Sequence variants of a minibinder against a YecA family protein

The target is a YecA family protein from Pseudomonadota, possibly a single domain of it. Its binding site is largely helical and mixes nonpolar side chains with charged ones, many of them acidic.

Target sequence: MSDLYFPSPSTENTATDQGPANRAELQGALCGLLCLNPQTNRNHWYQDLYQQAVANERENEQLTTLFDDTLQSLNSLEFHFTLALPDDDVALSSRIIAMTDWCHGLMYGLSIAGLSDEIELSKDSQGFINDLVKISQADHQLVTEENEDENDFAELCEYLRMGLFVLYNELQPNTATV

Starting binder, 71 residues: LNYSPEETRARSRYYHEISGLFGAIQAQLQALYAQVIAAGDDDDRVAELFEEMLRRFMKEGSELVDRFVNK

The two are predicted to dock like this:
């Protein structure tokens, strides 16, 4: 399974071990973990994903902040969650790469949390998972961003947000659905 | 397709959460949103309309993914 998700071969600086390539990938992986594991631990979720110790107190604070912000946004009444992508003034190609890494992270977090064929998913959630695979496999070969339509990118990001909302709420231990 | 009162209330809460998301996607779903407003207090009709809005949005998004990755 490592060939499918990690490491990202396009990270030239240190595709060292199983660490995330960037913040988008890390947030995606956390989202995947939170979808399926209500016991996700605020203090060692990073080690659960990557089997690495947190190097220092500053890094620990950054990870804890990411956890708290992500969990709060996923549970917010109007779903204020946003993908941890670079700002809109960053080049579109770089934002597309980050979005692809987010999708890869989400797939990884879901896998670590135990997503399997034995879990029954709605058609919408299954379609979303299938689309995550397609985006992840397209990788950095999405050079066709020559299609300069920022609209298509924005709509794709909104689709990913909506798909995550549907998946997250479907997988929570909530007896109120049906 | 008959649900108990508790199940009907739970479905209504779920579809109200979805409606918050759809308020942010106003231009693409405006006709369905207008039908939600016209349905008023009819919870089953409102839930039905929001379910259709979600289905349409997810279908269009999945088609966009296909265009995105195949070009």
């Amino acid at each position: 399974m490592s060939d499918l998700y990690f490491p990202s071969p396009s990270t030239e600086n240190t595709a060292t071990d199983q660490g995330p390539a960037n913040r988008a990938e890390l947030q995606g992986a956390l989202c995947g973990l939170l979808c399926l594991n209500p016991q996700t631990n605020r203090n060692h979720w990073y080690q659960d994903l990557y089997q690495q110790a947190v190097a220092n107190e500053r890094e620990n604070e950054q990870l804890t902040t990411l956890f708290d912000d992500t969990l709060q946004s996923l549970n917010s009444l109007e779903f204020h969650f946003t993908l941890a992508l670079p700002d809109d003034d960053v080049a579109l190609s770089s934002r597309i790469i980050a979005m692809t890494d987010w999708c890869h992270g989400l797939m990884y977090g879901l896998s670590i949390a135990g997503l399997s064929d034995e879990i029954e998913l709605s058609k919408d959630s299954q379609g979303f998972i299938n689309d995550l695979v397609k985006i992840s496999q397209a990788d950095h070969q999405l050079v066709t961003e020559e299609n300069e339509d920022e609209n298509d990118f924005a709509e794709l990001c909104e689709y990913l947000r909506m798909g995550l909302f549907v998946l997250y709420n479907e997988l929570q231990p909530n007896t109120a659905t049906v | 397709l008959n649900y108990s009162p508790e199940e009907t209330r739970a479905r209504s809460r779920y579809y109200h959460e979805i409606s918050g998301l759809f308020g942010a996607i106003q231009a693409q779903l405006q006709a369905l949103y207008a039908q939600v407003i016209a349905a008023g207090d009819d919870d089953d009709r409102v839930a039905e309309l929001f379910e259709e809005m979600l289905r349409r949005f997810m279908k269009e998004g999945s088609e966009l993914v296909d265009r995105f990755v195949n070009k």

All structures and outcomes here are computed predictions of the interface, not measurements.

At the start, the binder relies mainly on helix 3. Its Leu54, Phe57 and Met58 gather around target Met162, while its Val65 and Phe68 meet target Leu156 and nearby residues. Each trial is compared with the working design, the best so far, and only improvements are carried forward.

Trial 1. With V65I, D66E and F68D together, does the binder become less sticky toward the target?

Prediction: Yes, far less sticky, and no reliable bound arrangement emerges. Beforehand, binder Val65 rests against target Ile135 and Tyr159, binder Asp66 forms a salt bridge with target Lys134, and binder Phe68 occupies a nonpolar patch. F68D is the harshest change chemically, but this trial cannot separate the three.

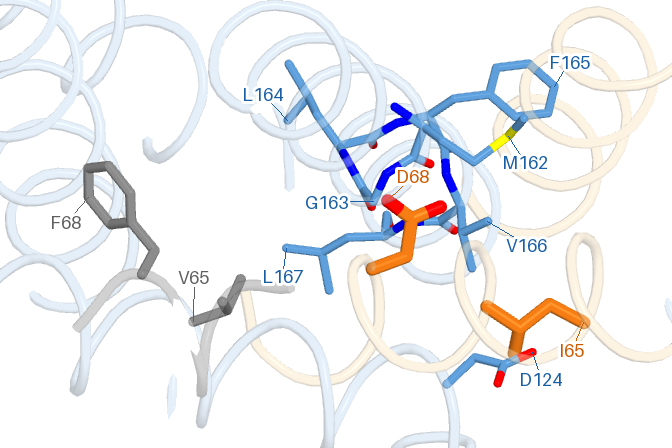
F68D and V65I laid onto the earlier pose, with old side chains gray, new ones orange and target residues, including Met162, Phe165 and Val166, blue. Dashes in these pictures mark polar contacts in a single prediction; only those that persist from model to model count as bonds in the text.

Trial 2. Would you expect Q28R, L54R and S62D to destabilise the complex?

Prediction: Yes, it is likely destabilised, and the binder's placement becomes uncertain. Binder Gln28, in helix 2, has no steady partner to lose. L54R puts a charge where leucine meets target Met162 and Val166, and S62D replaces a hydrogen bond to target Asp131 with possible repulsion. Either could hurt, but neither is tested alone.

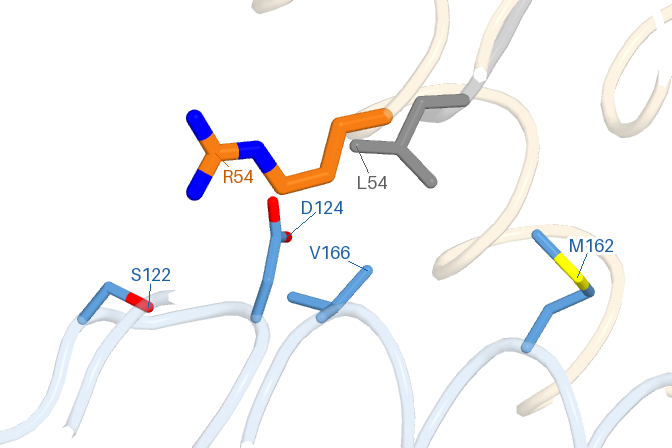
L54R, with target Ser122, Asp124, Met162 and Val166.

Trial 3. Would F68M compromise the binder's hold on the target?

Prediction: Unlikely; the hold probably stays about the same. The phenylalanine in helix 3 touches target Ile96, Met99, Leu142 and Leu156. In a shifted pose, methionine keeps Leu156 and adds packing and a backbone hydrogen bond with target Asn147. A flexible nonpolar chain seems an adequate substitute, but Phe68 stays.

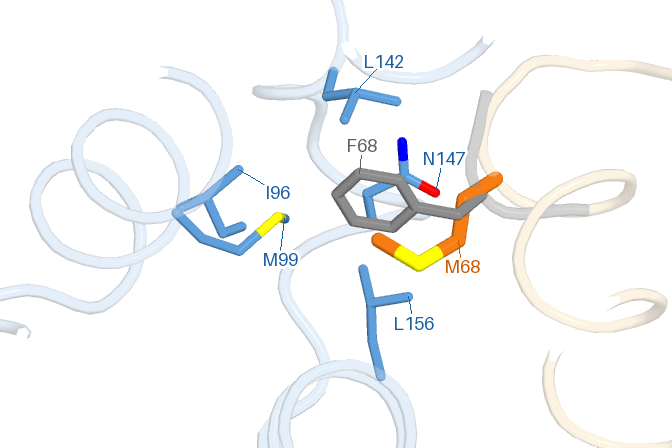
F68M, with target Ile96, Met99, Leu142, Asn147 and Leu156.

Trial 4. Does R11K make the binder less sticky?

Prediction: No, about equally sticky. Binder Arg11, in helix 1, has no lasting contact, whereas lysine reaches target Phe165 as the pose shifts. A chain that still ends in a charge may gain little from an aromatic neighbour.

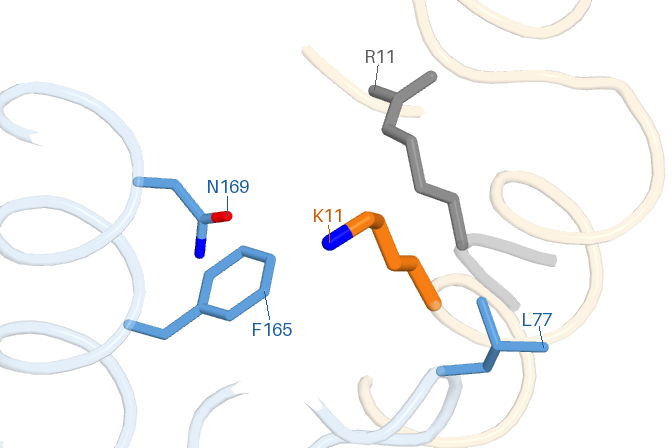
R11K, with the old binder laid onto the new pose beside target Leu77, Phe165 and Asn169.

Trial 5. Would you expect A10H to destabilise the complex?

Prediction: No, stability likely stays much the same. Neither alanine nor the larger histidine engages the target steadily from this helix 1 position.

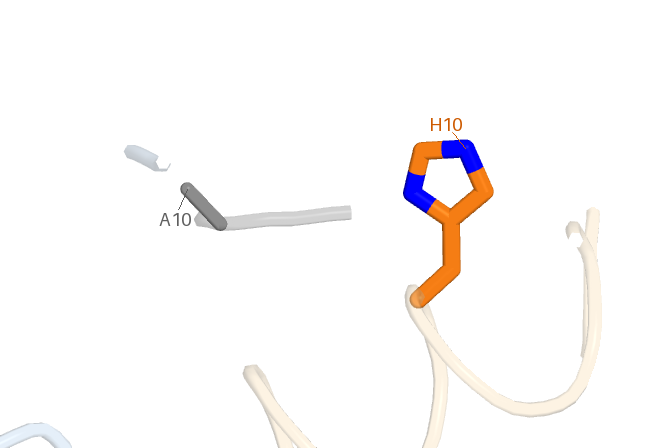
A10H, with the old binder laid onto the new pose and no target residue close enough to draw.

Trial 6. Is A10S likely to loosen the binder's hold?

Prediction: No, the hold probably changes little. Serine, like alanine, finds no steady partner. The pose shifts and binder Glu17 meets target Phe165, without evident benefit.

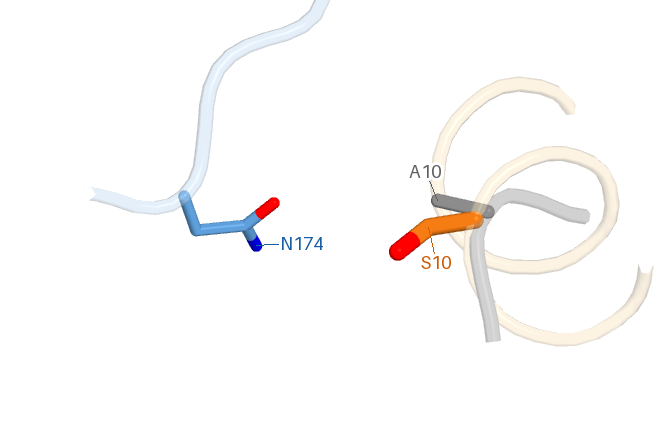
A10S, with the old binder laid onto the new pose near target Asn174.

Trial 7. With L54I, does the binder become less sticky?

Prediction: No, roughly as sticky as before. Leucine in helix 3 lies against target Met162 and Val166, while isoleucine only grazes Val166. Close packing here seems dispensable, at least when the replacement is nonpolar.

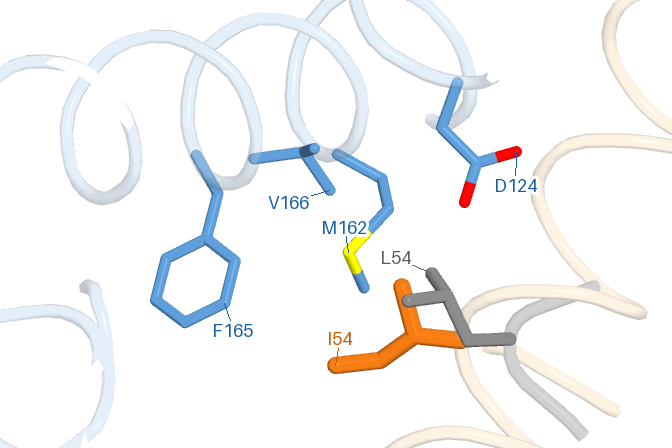
L54I, with target Asp124, Met162, Phe165 and Val166.

Trial 8. Would F68D alone destabilise the complex?

Prediction: Yes, likely severely, leaving no dependable pose. Aspartate is short and charged, and burying it against target Ile96, Met99 and Leu156 would strip away its water without supplying a partner. Since methionine is tolerated, binder position 68 appears to need nonpolar bulk more than a ring. This mutation alone could account for trial 1.

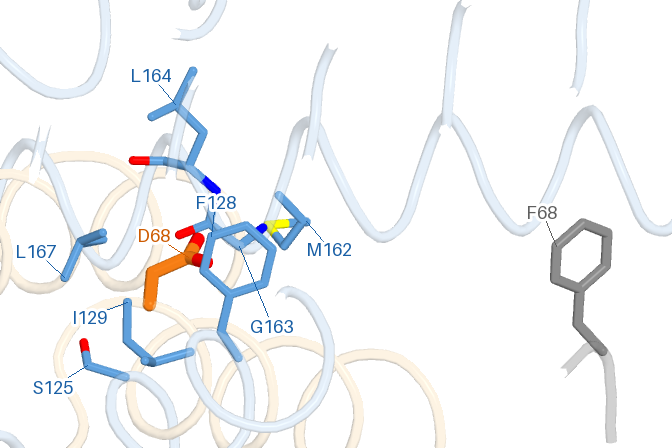
F68D laid onto the earlier pose, with target residues including Phe128, Met162 and Leu167.

Trial 9. Would R11M compromise the binder's hold?

Prediction: Unlikely; the hold would probably tighten greatly. Where arginine has no steady contact, methionine settles among target Glu78, Phe79, Met162 and Phe165. The pose shifts, binder Tyr3 meets target Phe165 and Asn169, and binder Tyr14 hydrogen-bonds to target Glu158. A long uncharged chain presumably suits this mostly nonpolar patch better than arginine or lysine. This variant becomes the working design.

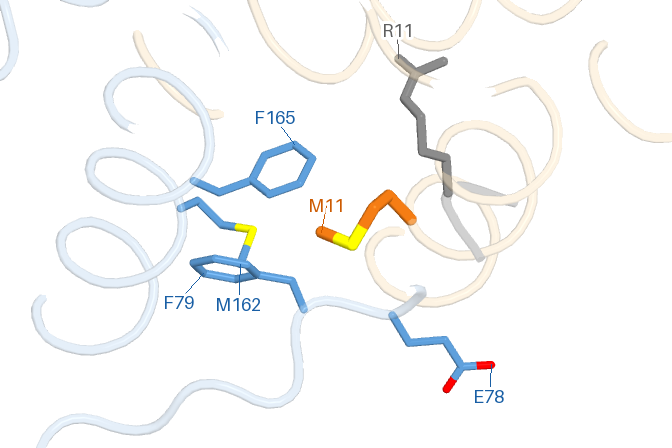
R11M, with the old binder laid onto the new pose beside target Glu78, Phe79, Met162 and Phe165.

Trial 10. Does K71R leave the binder less sticky?

Prediction: No, about equally sticky. The binder's terminal lysine forms salt bridges with target Asp149 and Asp152, and arginine keeps neither. Ion pairs at a chain end may be worth little because water competes for them.

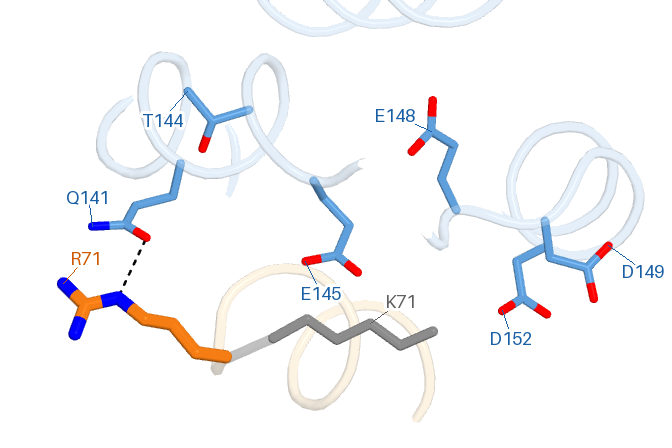
K71R, with target residues including Glu148, Asp149 and Asp152.

Trial 11. Would you expect Y14E to destabilise the complex?

Prediction: Yes, likely by a large margin. Binder Tyr14, in helix 1, hydrogen-bonds to target Glu158 and Arg161 and leans on Met162. Glutamate keeps none of this, perhaps because target Glu78 and Glu158 repel it. The pose shifts, and binder Tyr3 loses target Phe165 and Asn169.

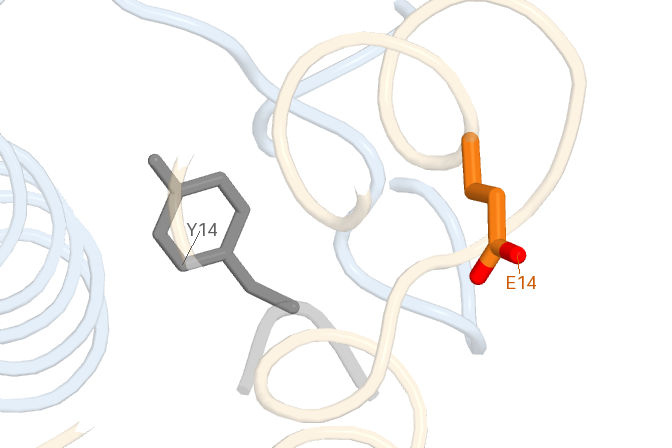
Y14E, with the old binder laid onto the new pose and no target residue near enough to show.

Trial 12. Would S4N weaken the binder's hold?

Prediction: Yes, probably sharply. Neither side chain touches the target steadily from this loop, so direct contacts do not explain the result. The pose moves, parting binder Tyr3 from target Phe165 and Asn169. One possibility is that serine caps helix 1 in a way that positions Tyr3.

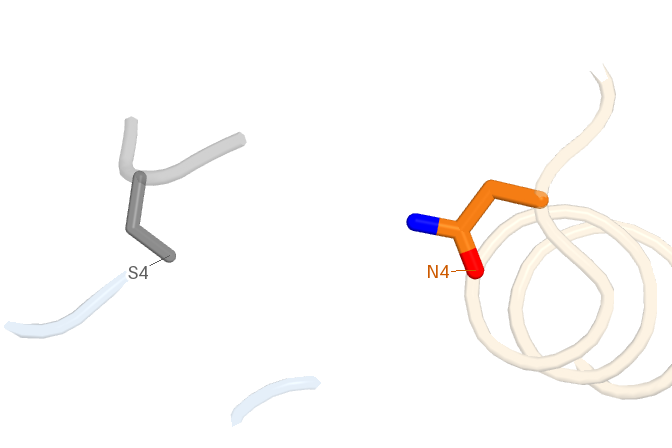
S4N, with the old binder laid onto the new pose and no target residue within drawing range.

Trial 13. With E7K, Y14Q and L64S together, does the binder become less sticky?

Prediction: No, it becomes stickier. In helix 1, binder Lys7 lies against target Phe165, where glutamate meets Leu77. Binder Gln14 keeps contact with target Met162 and a hydrogen bond to Arg161, and adds another to the Glu78 backbone. Unlike glutamate, it is neutral and can donate hydrogen bonds, as tyrosine can.

In helix 3, the smaller Ser64 keeps target Glu155 but gives up Asp152 and Leu156, while binder Arg67 gains a salt bridge to Glu155. No single mutation can be credited, and all three enter the working design.

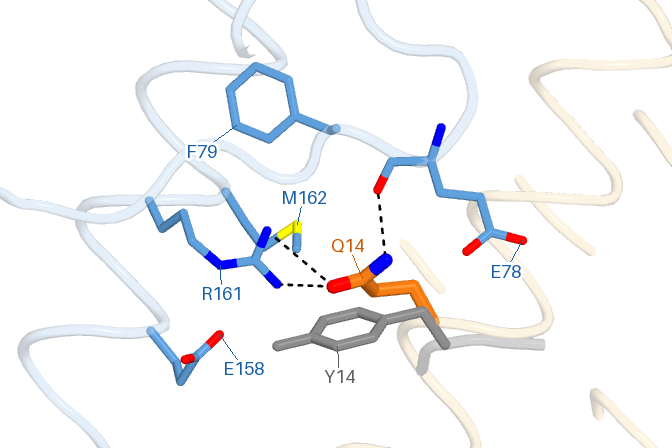
Y14Q, with target Glu78, Phe79, Glu158, Arg161 and Met162.

Trial 14. Would you expect M11S to destabilise the complex?

Prediction: Yes, it is likely far less stable. Serine loses methionine's contacts with target Phe79, Met162 and Phe165, and binder Tyr3 and Lys7 also leave Phe165 as the pose shifts. Lacking a charge is apparently not enough at position 11, where nonpolar reach seems to matter too.

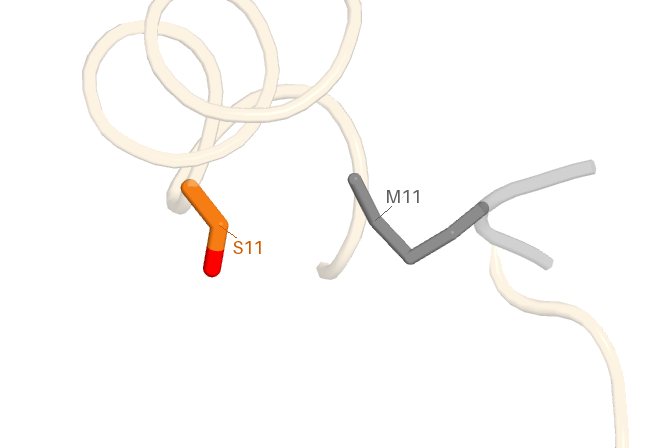
M11S, with the old binder laid onto the new pose and no target residue close enough to draw.

Trial 15. Would F57Y compromise the binder's hold?

Prediction: Unlikely; the hold probably stays about level. Either ring sits against target Tyr159 and Met162 from helix 3. Tyrosine adds a hydrogen bond to the backbone of target Glu158, which may merely repay the cost of taking its hydroxyl out of water. Phe57 stays.

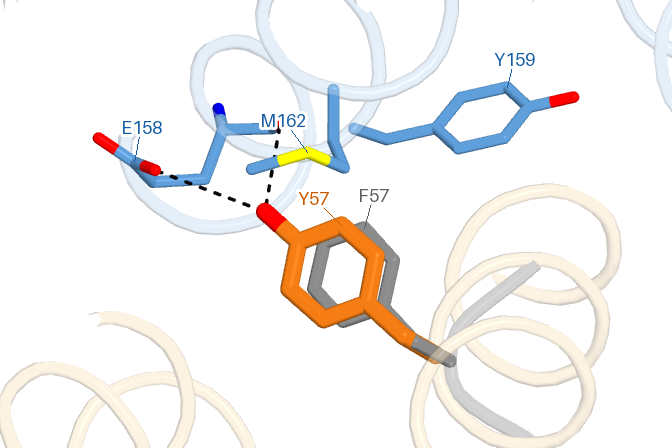
F57Y, with target Glu158, Tyr159 and Met162.

Trial 16. Does Y15L make the binder less sticky?

Prediction: No, it becomes stickier. Both side chains touch target Met162 from helix 1, so that contact alone does not explain the gain. The smaller leucine may let the helix seat better: binder Glu6 now meets target Leu77, and binder Met11 regains target Glu78. Binder Ser64 also hydrogen-bonds to target Glu155. The mutation is kept.

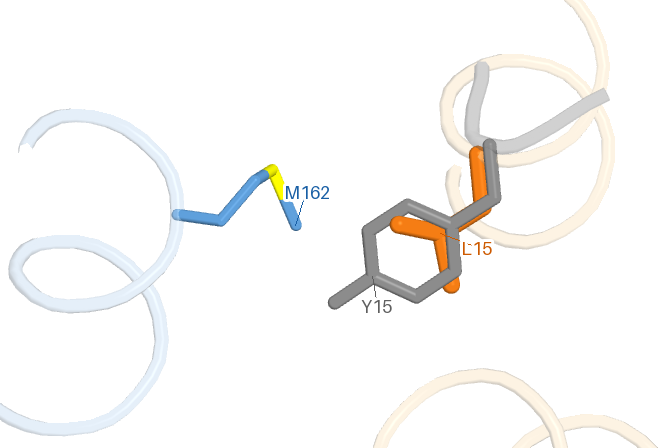
Y15L, with target Met162.

The best design overall carries E7K, R11M, Y14Q, Y15L and L64S, and is predicted to bind far better than the start, with a confidently modelled interface.

Final sequence: LNYSPEKTRAMSRQLHEISGLFGAIQAQLQALYAQVIAAGDDDDRVAELFEEMLRRFMKEGSESVDRFVNK

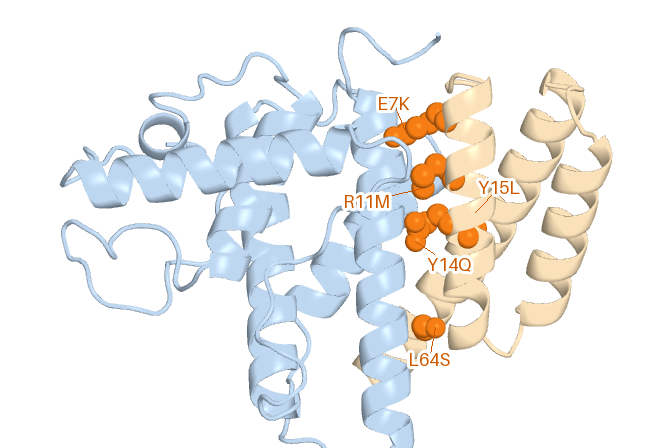
The whole final complex, with the target pale blue, the binder pale orange and side chains that differ from the start as orange spheres.

The predictions favor a binder with two nonpolar anchors: methionine at position 11, against target Phe79, Met162 and Phe165, and phenylalanine or methionine at 68, against target Leu156. Between them, binder Phe57, Met58 and Val65 cover target Tyr159, with tyrosine also acceptable at 57. Leucine is preferred to tyrosine at 15, and position 14 appears to suit a neutral hydrogen-bonding side chain facing target Arg161. Binder Lys7, Gln14 and Ser64 are supported only as a set.

The predictions disfavor aspartate at binder position 68, glutamate at 14, charged or small polar residues at 11, and the combination of Q28R, L54R and S62D. They show little to gain from the swaps tried at 10 and 71, and they favor keeping serine over asparagine at 4, even though it makes no steady contact with the target.